# Substitutions in a minibinder against a bacterial tRNA N6-adenosine threonylcarbamoyltransferase

Target sequence: MPMSHVLLGLESSCDDTAAAVLVEGELRASVVSSQADHEKYGGVVPEVASRAHQRLVVPVARRALREAGVAKALALGLDVPFTGVNYLEGHLFSVMIEEPRPPFPHLNLIASGGHTQLVLVREPFRYEVLGRTRDDAAGEAFDKVAQLVGLSYPGGPEIDRLAERGDAGFHDFPRSRPGDYDFSFSGLKTSVRYYLDDFADDERAVLLDEHRADLCASFQQAVVDVLVGALRRGMEETGVEHVAVTGGVSANTALRRQAEALCDEAGACLHVPPMKFCMDNAAMIAVAGYHRLQHEAASPLSLSVQPRLALPGG

Starting binder sequence: GVSEENLEEIAQLGVELLKKILKILKTGKPFSKKDEKIIKKEIAKILKVPDKLTDKNGNPYDLYIVI

Folding the sequences together gives this model.
């Protein structure tokens, strides 16, 4: 008889620690503790936070080392079973935290600061990566372009906010689509840099004062066109009736709107996590773990499969 | 049954455990015997909370950790 479960999901990212509690697969508690409170109270902690941000220069490797260290610490202290979940798998399950949940199969476009992938999800833990970025991730491109146009971190939300007032037709930035489903954003970032470099310093300052929002809107639309175009092609070729957009870029207003329009046109259903679950969070980790336990219980002879594996393209 | 207070307590204790582990990891040093005691103490606090949690049949819940 399977036992009744309480799952405690633990997640840490740059400046946050978080936990989430599931009872029988349903989210019942969630707590986030943020270092941002130190920044609000006069800056003693900013030096510590600045060092932490400097360590994000190699975020994939640092995340993997942190996860291994947490696993080792838990192994030292446990009579409690634990398992690890890949962050990419966590984002795939972020649309499973609350109803309505996509049925299987569905397409899942993961768009974050570190990853951009189009994934056909056939069942929990049975998926096919149709495409991935060959260079920068979409969120990375947002952050880099935000810096080029004089916006503070985090760049994605700042560009989103300004783009609402901007002219998306202001400049025709490139929409690279290498292969059928792969992505490429480094050329788009470079195109923004070259556009700005063609102006002398004082002319560029005037351009940014007058047209920052238009640049943001034009850049954002190029990103959204590439992402939505990959979704459209994937939907046409797979015939899925359900589509998910996940990861921190899924919070982008234009992307949500245009993915919704695509799905309405096609008679499909769009799933996007609630805003609080678009970024890395403990609830998605707990939900992915819940599904892993169910999957492993269904396949007892194969439970010796690999330790945690990254989704291809991580 | 399950109370929301107990479930919130598990979540809060989970955050505290993670914070203490991360603080130890930031030192770059191997885990000391003192570090192991800290980790075991925090885990013990979490394990005590499920003893008060029962499903609809009165059976205690099993606790699993996901990272």
């Amino acid at each position: 008889m399977p036992m009744s479960h309480v799952l405690l999901g633990l997640e840490s990212s740059c400046d946050d620690t978080a936990a989430a509690v599931l009872v029988e697969g349903e989210l019942r508690a969630s707590v986030v503790s943020s270092q941002a409170d130190h920044e609000k109270y006069g800056g003693v902690v900013p030096e510590v936070a600045s060092r932490a941000h400097q360590r994000l220069v190699v975020p994939v490797a640092r995340r993997a080392l942190r996860e291994a260290g947490v696993a080792k610490a838990l192994a030292l202290g446990l009579d409690v079973p634990f398992t690890g979940v890949n962050y990419l798998e966590g984002h795939l399950f972020s649309v499973m935290i609350e109803e309505p949940r996509p049925p299987f199969p569905h397409l899942n476009l993961i768009a974050s600061g570190g990853h951009t992938q189009l994934v056909l999800v056939r069942e929990p833990f049975r998926y096919e990566v149709l495409g991935r970025t060959r260079d920068d991730a979409a969120g990375e491109a947002f952050d880099k372009v935000a810096q080029l146009v004089g916006l503070s971190y985090p760049g994605g939300p700042e560009i989103d906010r300004l783009a609402e007032r901007g002219d998306a037709g202001f400049h025709d930035f490139p929409r690279s689509r290498p292969g059928d489903y792969d992505f490429s954003f480094s050329g788009l970032k470079t195109s923004v840099r070259y556009y700005l470099d063609d102006f002398a310093d004082d002319e560029r300052a005037v351009l940014l004062d007058e047209h920052r929002a238009d640049l943001c809107a034009s850049f954002q639309q190029a990103v959204v066109d590439v992402l939505v175009g990959a979704l459209r092609r994937g939907m046409e070729e797979t015939g899925v009736e359900h589509v998910a957009v996940t990861g921190g870029v899924s919070a982008n207003t234009a992307l949500r709107r245009q993915a919704e329009a695509l799905c309405d046109e096609a008679g499909a259903c769009l799933h996007v996590p609630p805003m609080k679950f678009c970024m890395d969070n403990a609830a998605m980790i707990a939900v992915a773990g819940y599904h892993r336990l169910q999957h492993e219980a269904a396949s007892p002879l194969s439970l010796s499969v690999q330790p945690r594996l990254a989704l291809p393209g991580g | 049954g399950v109370s929301e207070e107990n479930l919130e307590e598990i979540a809060q204790l989970g955050v505290e455990l993670l914070k203490k582990i991360l603080k130890i990891l930031k030192t770059g040093k191997p885990f000391s015997k003192k570090d192991e005691k800290i980790i075991k103490k925090e885990i013990a606090k979490i394990l005590k909370v499920p003893d008060k949690l029962t499903d609809k049949n009165g059976n205690p819940y099993d606790l699993y950790i996901v990272i």

All structures and outcomes described here were computed, and none was measured experimentally.

## 1. L22S

L22S was predicted to destabilize the complex relative to the starting design. In the binder's first helix, L22 had rested against target R66, whereas serine made no consistent contact. Binder L18 and K19 also lost contact with target S12 and T17, respectively. Serine was probably too short to reach the arginine side chain.

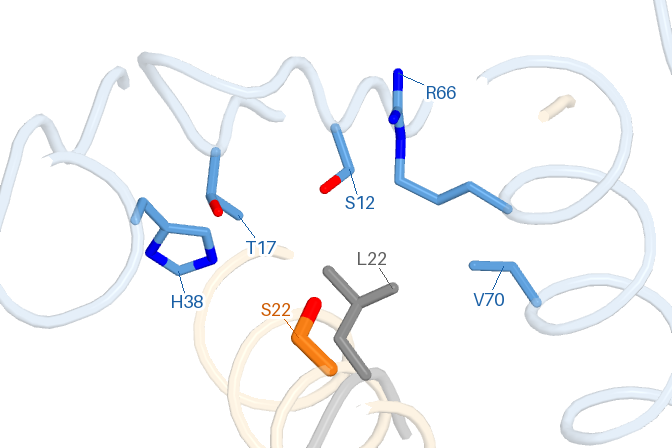
L22S near target T17, R66 and V70, with the old side chain in gray, the new one in orange and target residues in blue. Dashes in these pictures mark polar contacts in a single prediction; some don't hold up in repeat predictions, and the text doesn't count them.

## 2. D62K

The predicted effect of D62K was positive, and it was carried forward. Position 62, in the binder's strand, kept its backbone hydrogen bonds to target S4 and V6. Lysine added contact with target M3, although binder I67 lost contact with target F82. Its long aliphatic segment may have suited methionine better than the short, charged aspartate did.

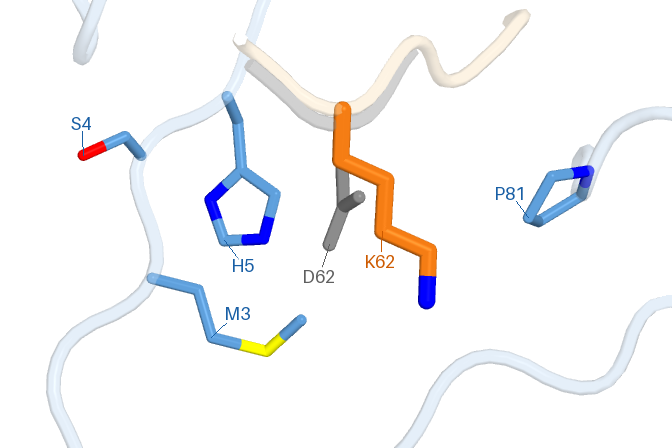
D62K with target M3, S4, H5 and P81.

## 3. E8I + I10L + E36K

Together, E8I + I10L + E36K were predicted to stabilize the complex, and this variant became the best design so far. In the first helix, position 8 remained peripheral, grazing target A29 and now V31, while position 10 stayed against target L8 and V21. In the second helix, K36 lay against target L76, which glutamate had only brushed. Binder A11, Q12 and Y64 gained contacts with target A19, V31 and L7, respectively, while binder K40 left target G77. Added nonpolar contact may have helped, but no single substitution could be credited.

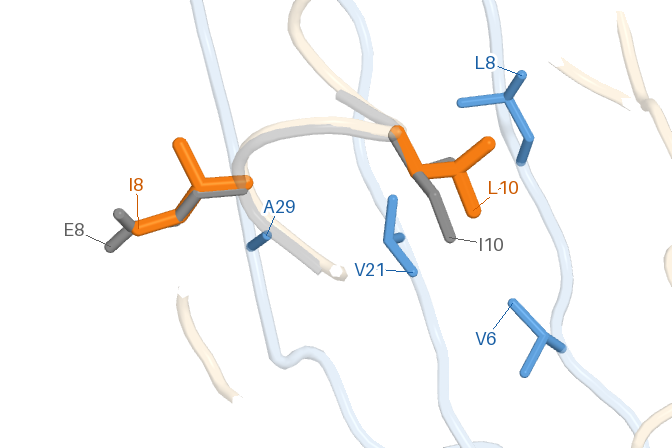
I10L and E8I with target V6, L8, V21 and A29.

## 4. K19A

K19A had an essentially neutral predicted effect and was not retained. In the first helix, K19 had formed a hydrogen bond with target S33; alanine lost it and only skimmed target T17. The bond apparently contributed little, or its loss was offset by packing shifts elsewhere, including new contacts with target L78.

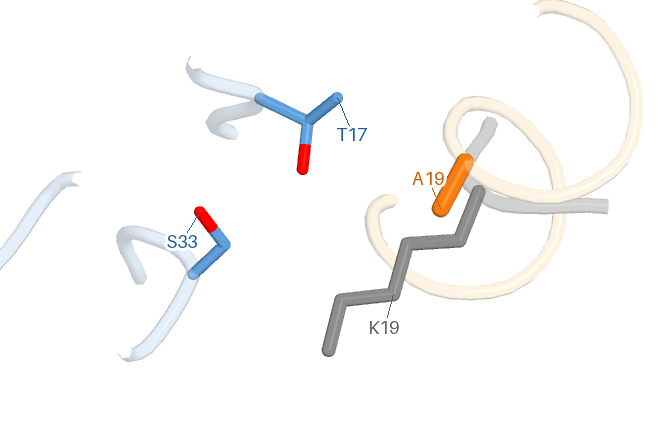
K19A with target T17 and S33.

## 5. A11F

The predicted effect of A11F was strongly negative, and no reliable binding arrangement emerged. Binder A11, in the first helix, had sat against the target's strand residues A19 and V31. Such a close approach probably left no room for an aromatic ring.

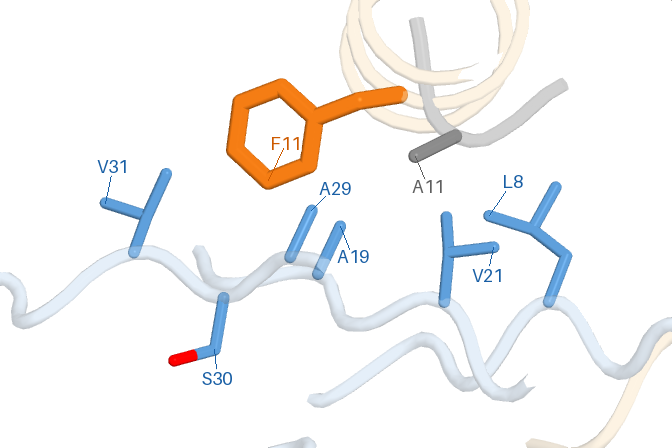
A11F with target L8, A19, V21 and V31.

## 6. V15E + L22I + I67Q

V15E + L22I + I67Q was predicted to destabilize the complex severely, leaving the binder's placement uncertain. In the first helix, V15 had contacted target A18, A19 and V31, and L22 had contacted target R66. At the end of the binder's strand, I67 had nestled among target L10, V70, A71 and L74. Polar groups at positions 15 and 67 plausibly conflicted with these nonpolar surroundings, but the individual effects were not separated.

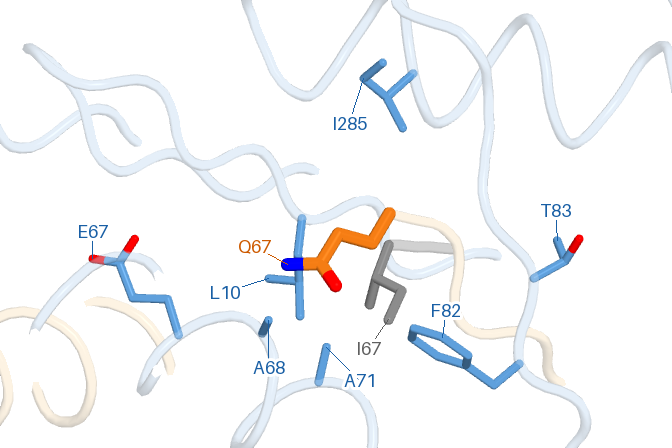
I67Q with target L10, A71, F82 and T83.

## 7. V15F

With V15F, the predicted effect was strongly negative, and the binder could not be positioned with confidence. Valine had fitted against target A18, A19 and V31. Phenylalanine preserved the hydrophobic character, so its bulk was the likelier problem where the first helix met these strands.

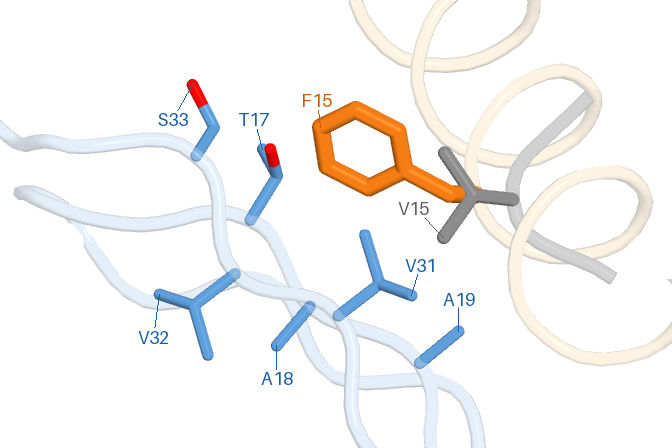
V15F with target T17, A18, A19 and V31.

## 8. I65Q

I65Q was predicted to destabilize the complex greatly. In the binder's strand, I65 had contacted target L10, V80 and F82. Glutamine exchanged target L10 for L8, kept the backbone hydrogen bond to target T83 and added another to P81. Backbone pairing therefore persisted, suggesting that the cost came from placing a polar amide among hydrophobic side chains.

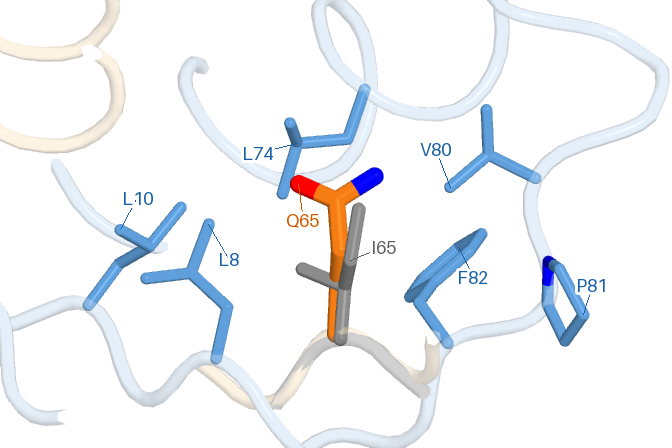
I65Q with target L8, L10, V80 and F82.

## 9. I43F

I43F had a negative predicted effect. From the second helix, I43 had reached target L74 and V80. Phenylalanine kept V80 but contacted the target's loop residue L78 instead of L74. The flat, larger ring may have fitted less well beside the target helix than the branched isoleucine.

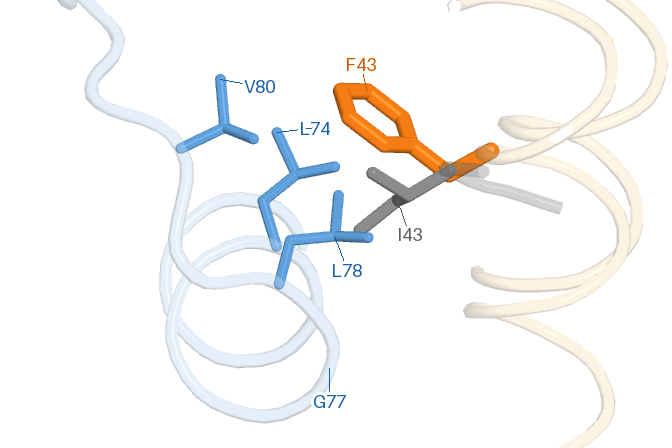
I43F with target L74, G77, L78 and V80.

## 10. V66S

A large destabilization was predicted for V66S. In the binder's strand, V66 had been surrounded by target L7, T83, V85, I285 and G289. Serine kept the backbone hydrogen bonds to target L8 and L10 and added a bond to the backbone of target I285, but lost the side-chain packing. The new bond apparently could not compensate for an underfilled, largely nonpolar pocket.

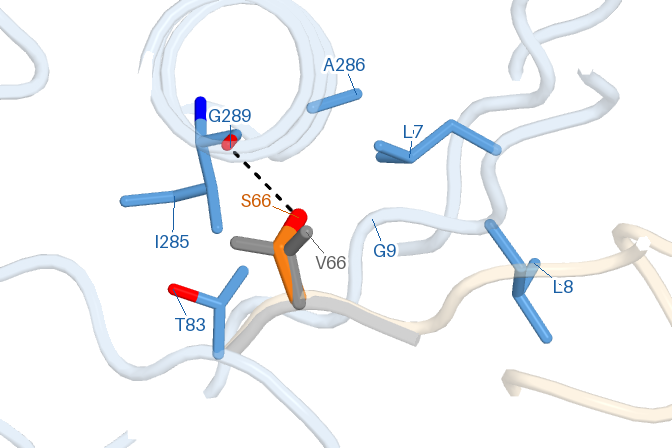
V66S with target L7, T83, I285 and G289.

## 11. L18W

For L18W, the predicted effect was strongly negative. In the first helix, L18 had bridged target L10, E11 and T17 to the helical target residue V70. Tryptophan gained target S12 but lost V70, and binder A11, I21 and L22 lost contact with target A19, A73 and R66, respectively. The indole probably fitted poorly and disturbed the seating of the helix.

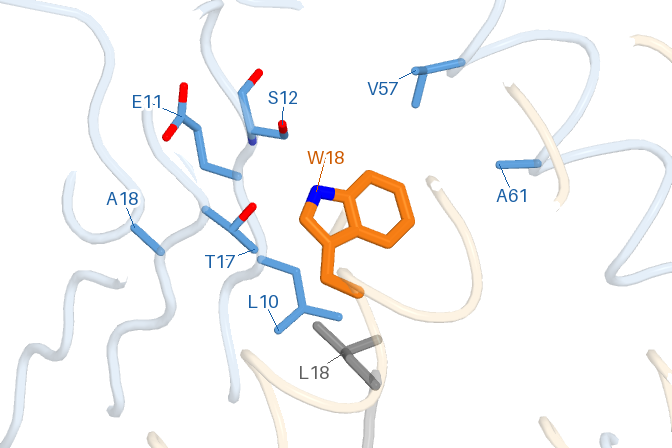
L18W with target L10, E11, S12 and T17.

## 12. P50V

P50V was predicted to stabilize the complex and was incorporated into the best design so far. Neither residue at this position in the second helix made lasting contact with the target. Binder K19, I21 and L25 gained contacts with target T17, L74 and V70, respectively, while binder L10 and A11 lost target L8 and A19. Removing proline may have altered the binder's own conformation, but the contacts did not clearly explain the gain.

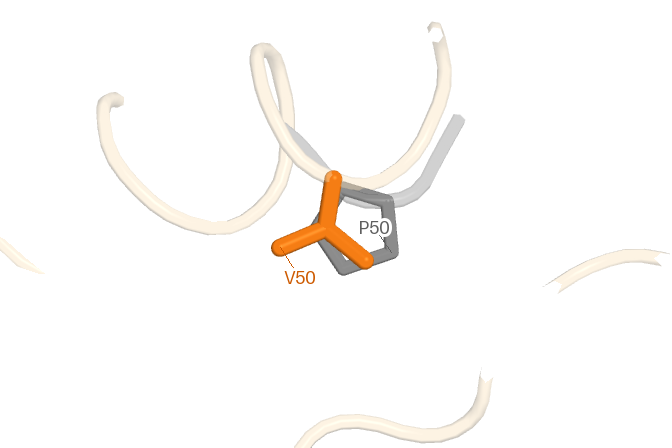
P50V, with no target residue near enough to be drawn.

## 13. G14Y + L18K + K40Q

The combination G14Y + L18K + K40Q had a strongly negative predicted effect. In the first helix, tyrosine pressed against target L8, G9, L10 and A19, where glycine had made only marginal contact. K18 retained target L10 and T17 but lost E11, S12 and V70. Position 40, in the second helix, stayed against target G77. Crowding by tyrosine or a charge in leucine's place could have been responsible, although neither was tested alone.

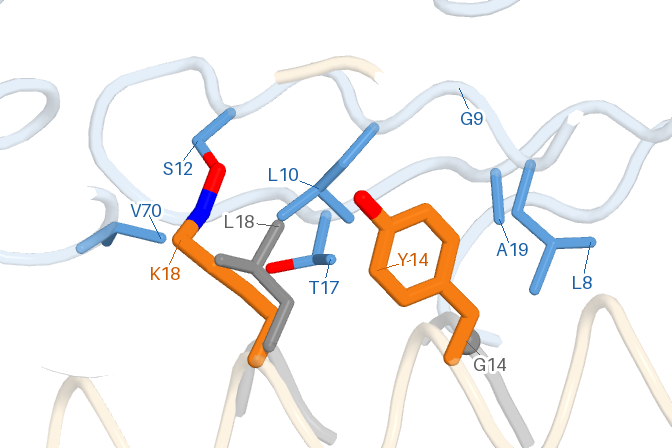
L18K and G14Y with target L8, L10, T17, A19 and V70.

## 14. F31H

Little change in stability was predicted for F31H, which was not kept. In a binder loop, F31 had covered target A73 and L76, while histidine contacted only L76. This site seemed to tolerate a smaller, more polar ring.

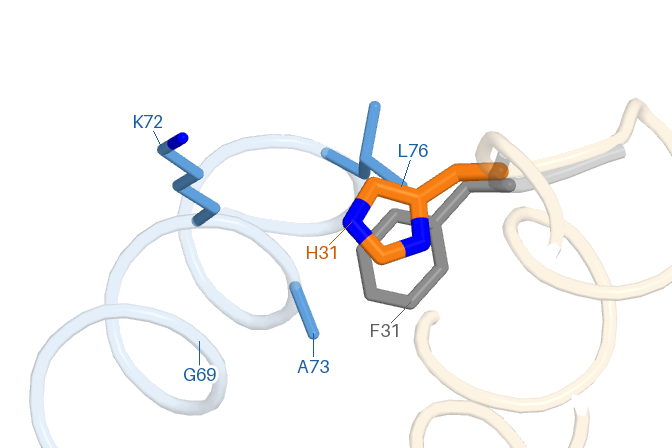
F31H with target K72, A73 and L76.

## 15. K40H

The predicted effect of K40H was about neutral, so lysine was retained. Both residues lay against target G77 from the binder's second helix. Because glycine offers no side chain to complement, this contact probably depended little on the binder residue's chemistry.

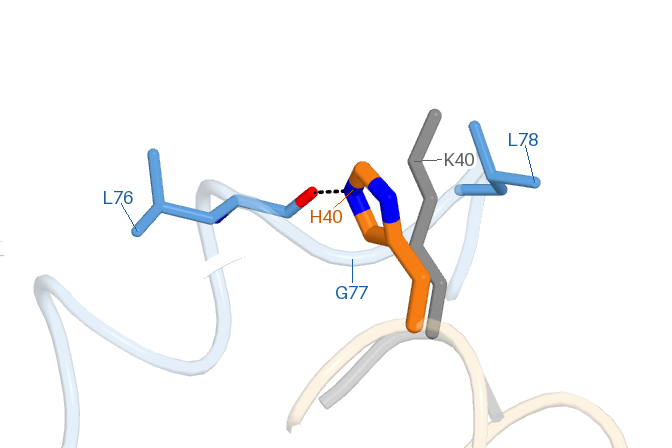
K40H with target L76, G77 and L78.

## Final design and preferences of the target

The best design overall was variant 12, carrying E8I + I10L + E36K + P50V + D62K. Its interface was modelled with confidence, and the predicted effect relative to the starting design was strongly positive.

Final binder sequence: GVSEENLIELAQLGVELLKKILKILKTGKPFSKKDKKIIKKEIAKILKVVDKLTDKNGNPYKLYIVI

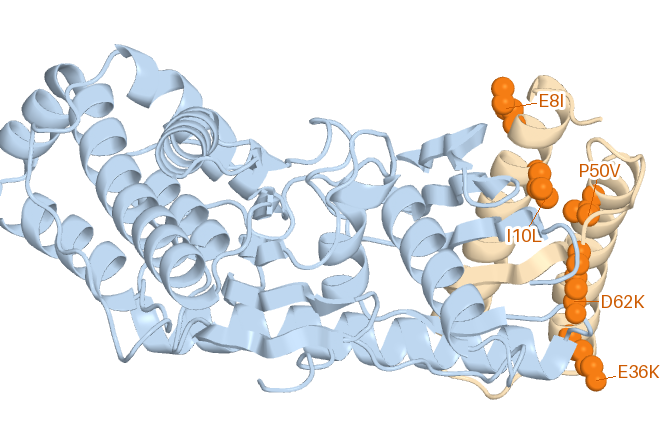
The final complex, with the target in pale blue, the binder in pale orange and the substituted side chains as orange spheres.

The predictions favored a binder strand, residues 62 to 67, hydrogen-bonded through its backbone to target S4, V6, L8 and L10 on one side and P81, T83 and V85 on the other. It needed hydrophobic side chains as in I65 and V66, where polar replacements fared badly despite intact backbone pairing. I67 occupied similarly nonpolar surroundings but was never changed alone.

In the binder's helices, the predictions favored close fit: small A11, compact V15, leucine at 18 and 22, and isoleucine at 43. Large aromatic residues at 11, 15, 18 and 43, and serine at 22, were best avoided. Positions 19, 31 and 40 tolerated the replacements tried. Lysine at 62 and valine at 50 were each favored, as were I8, L10 and K36 as a group.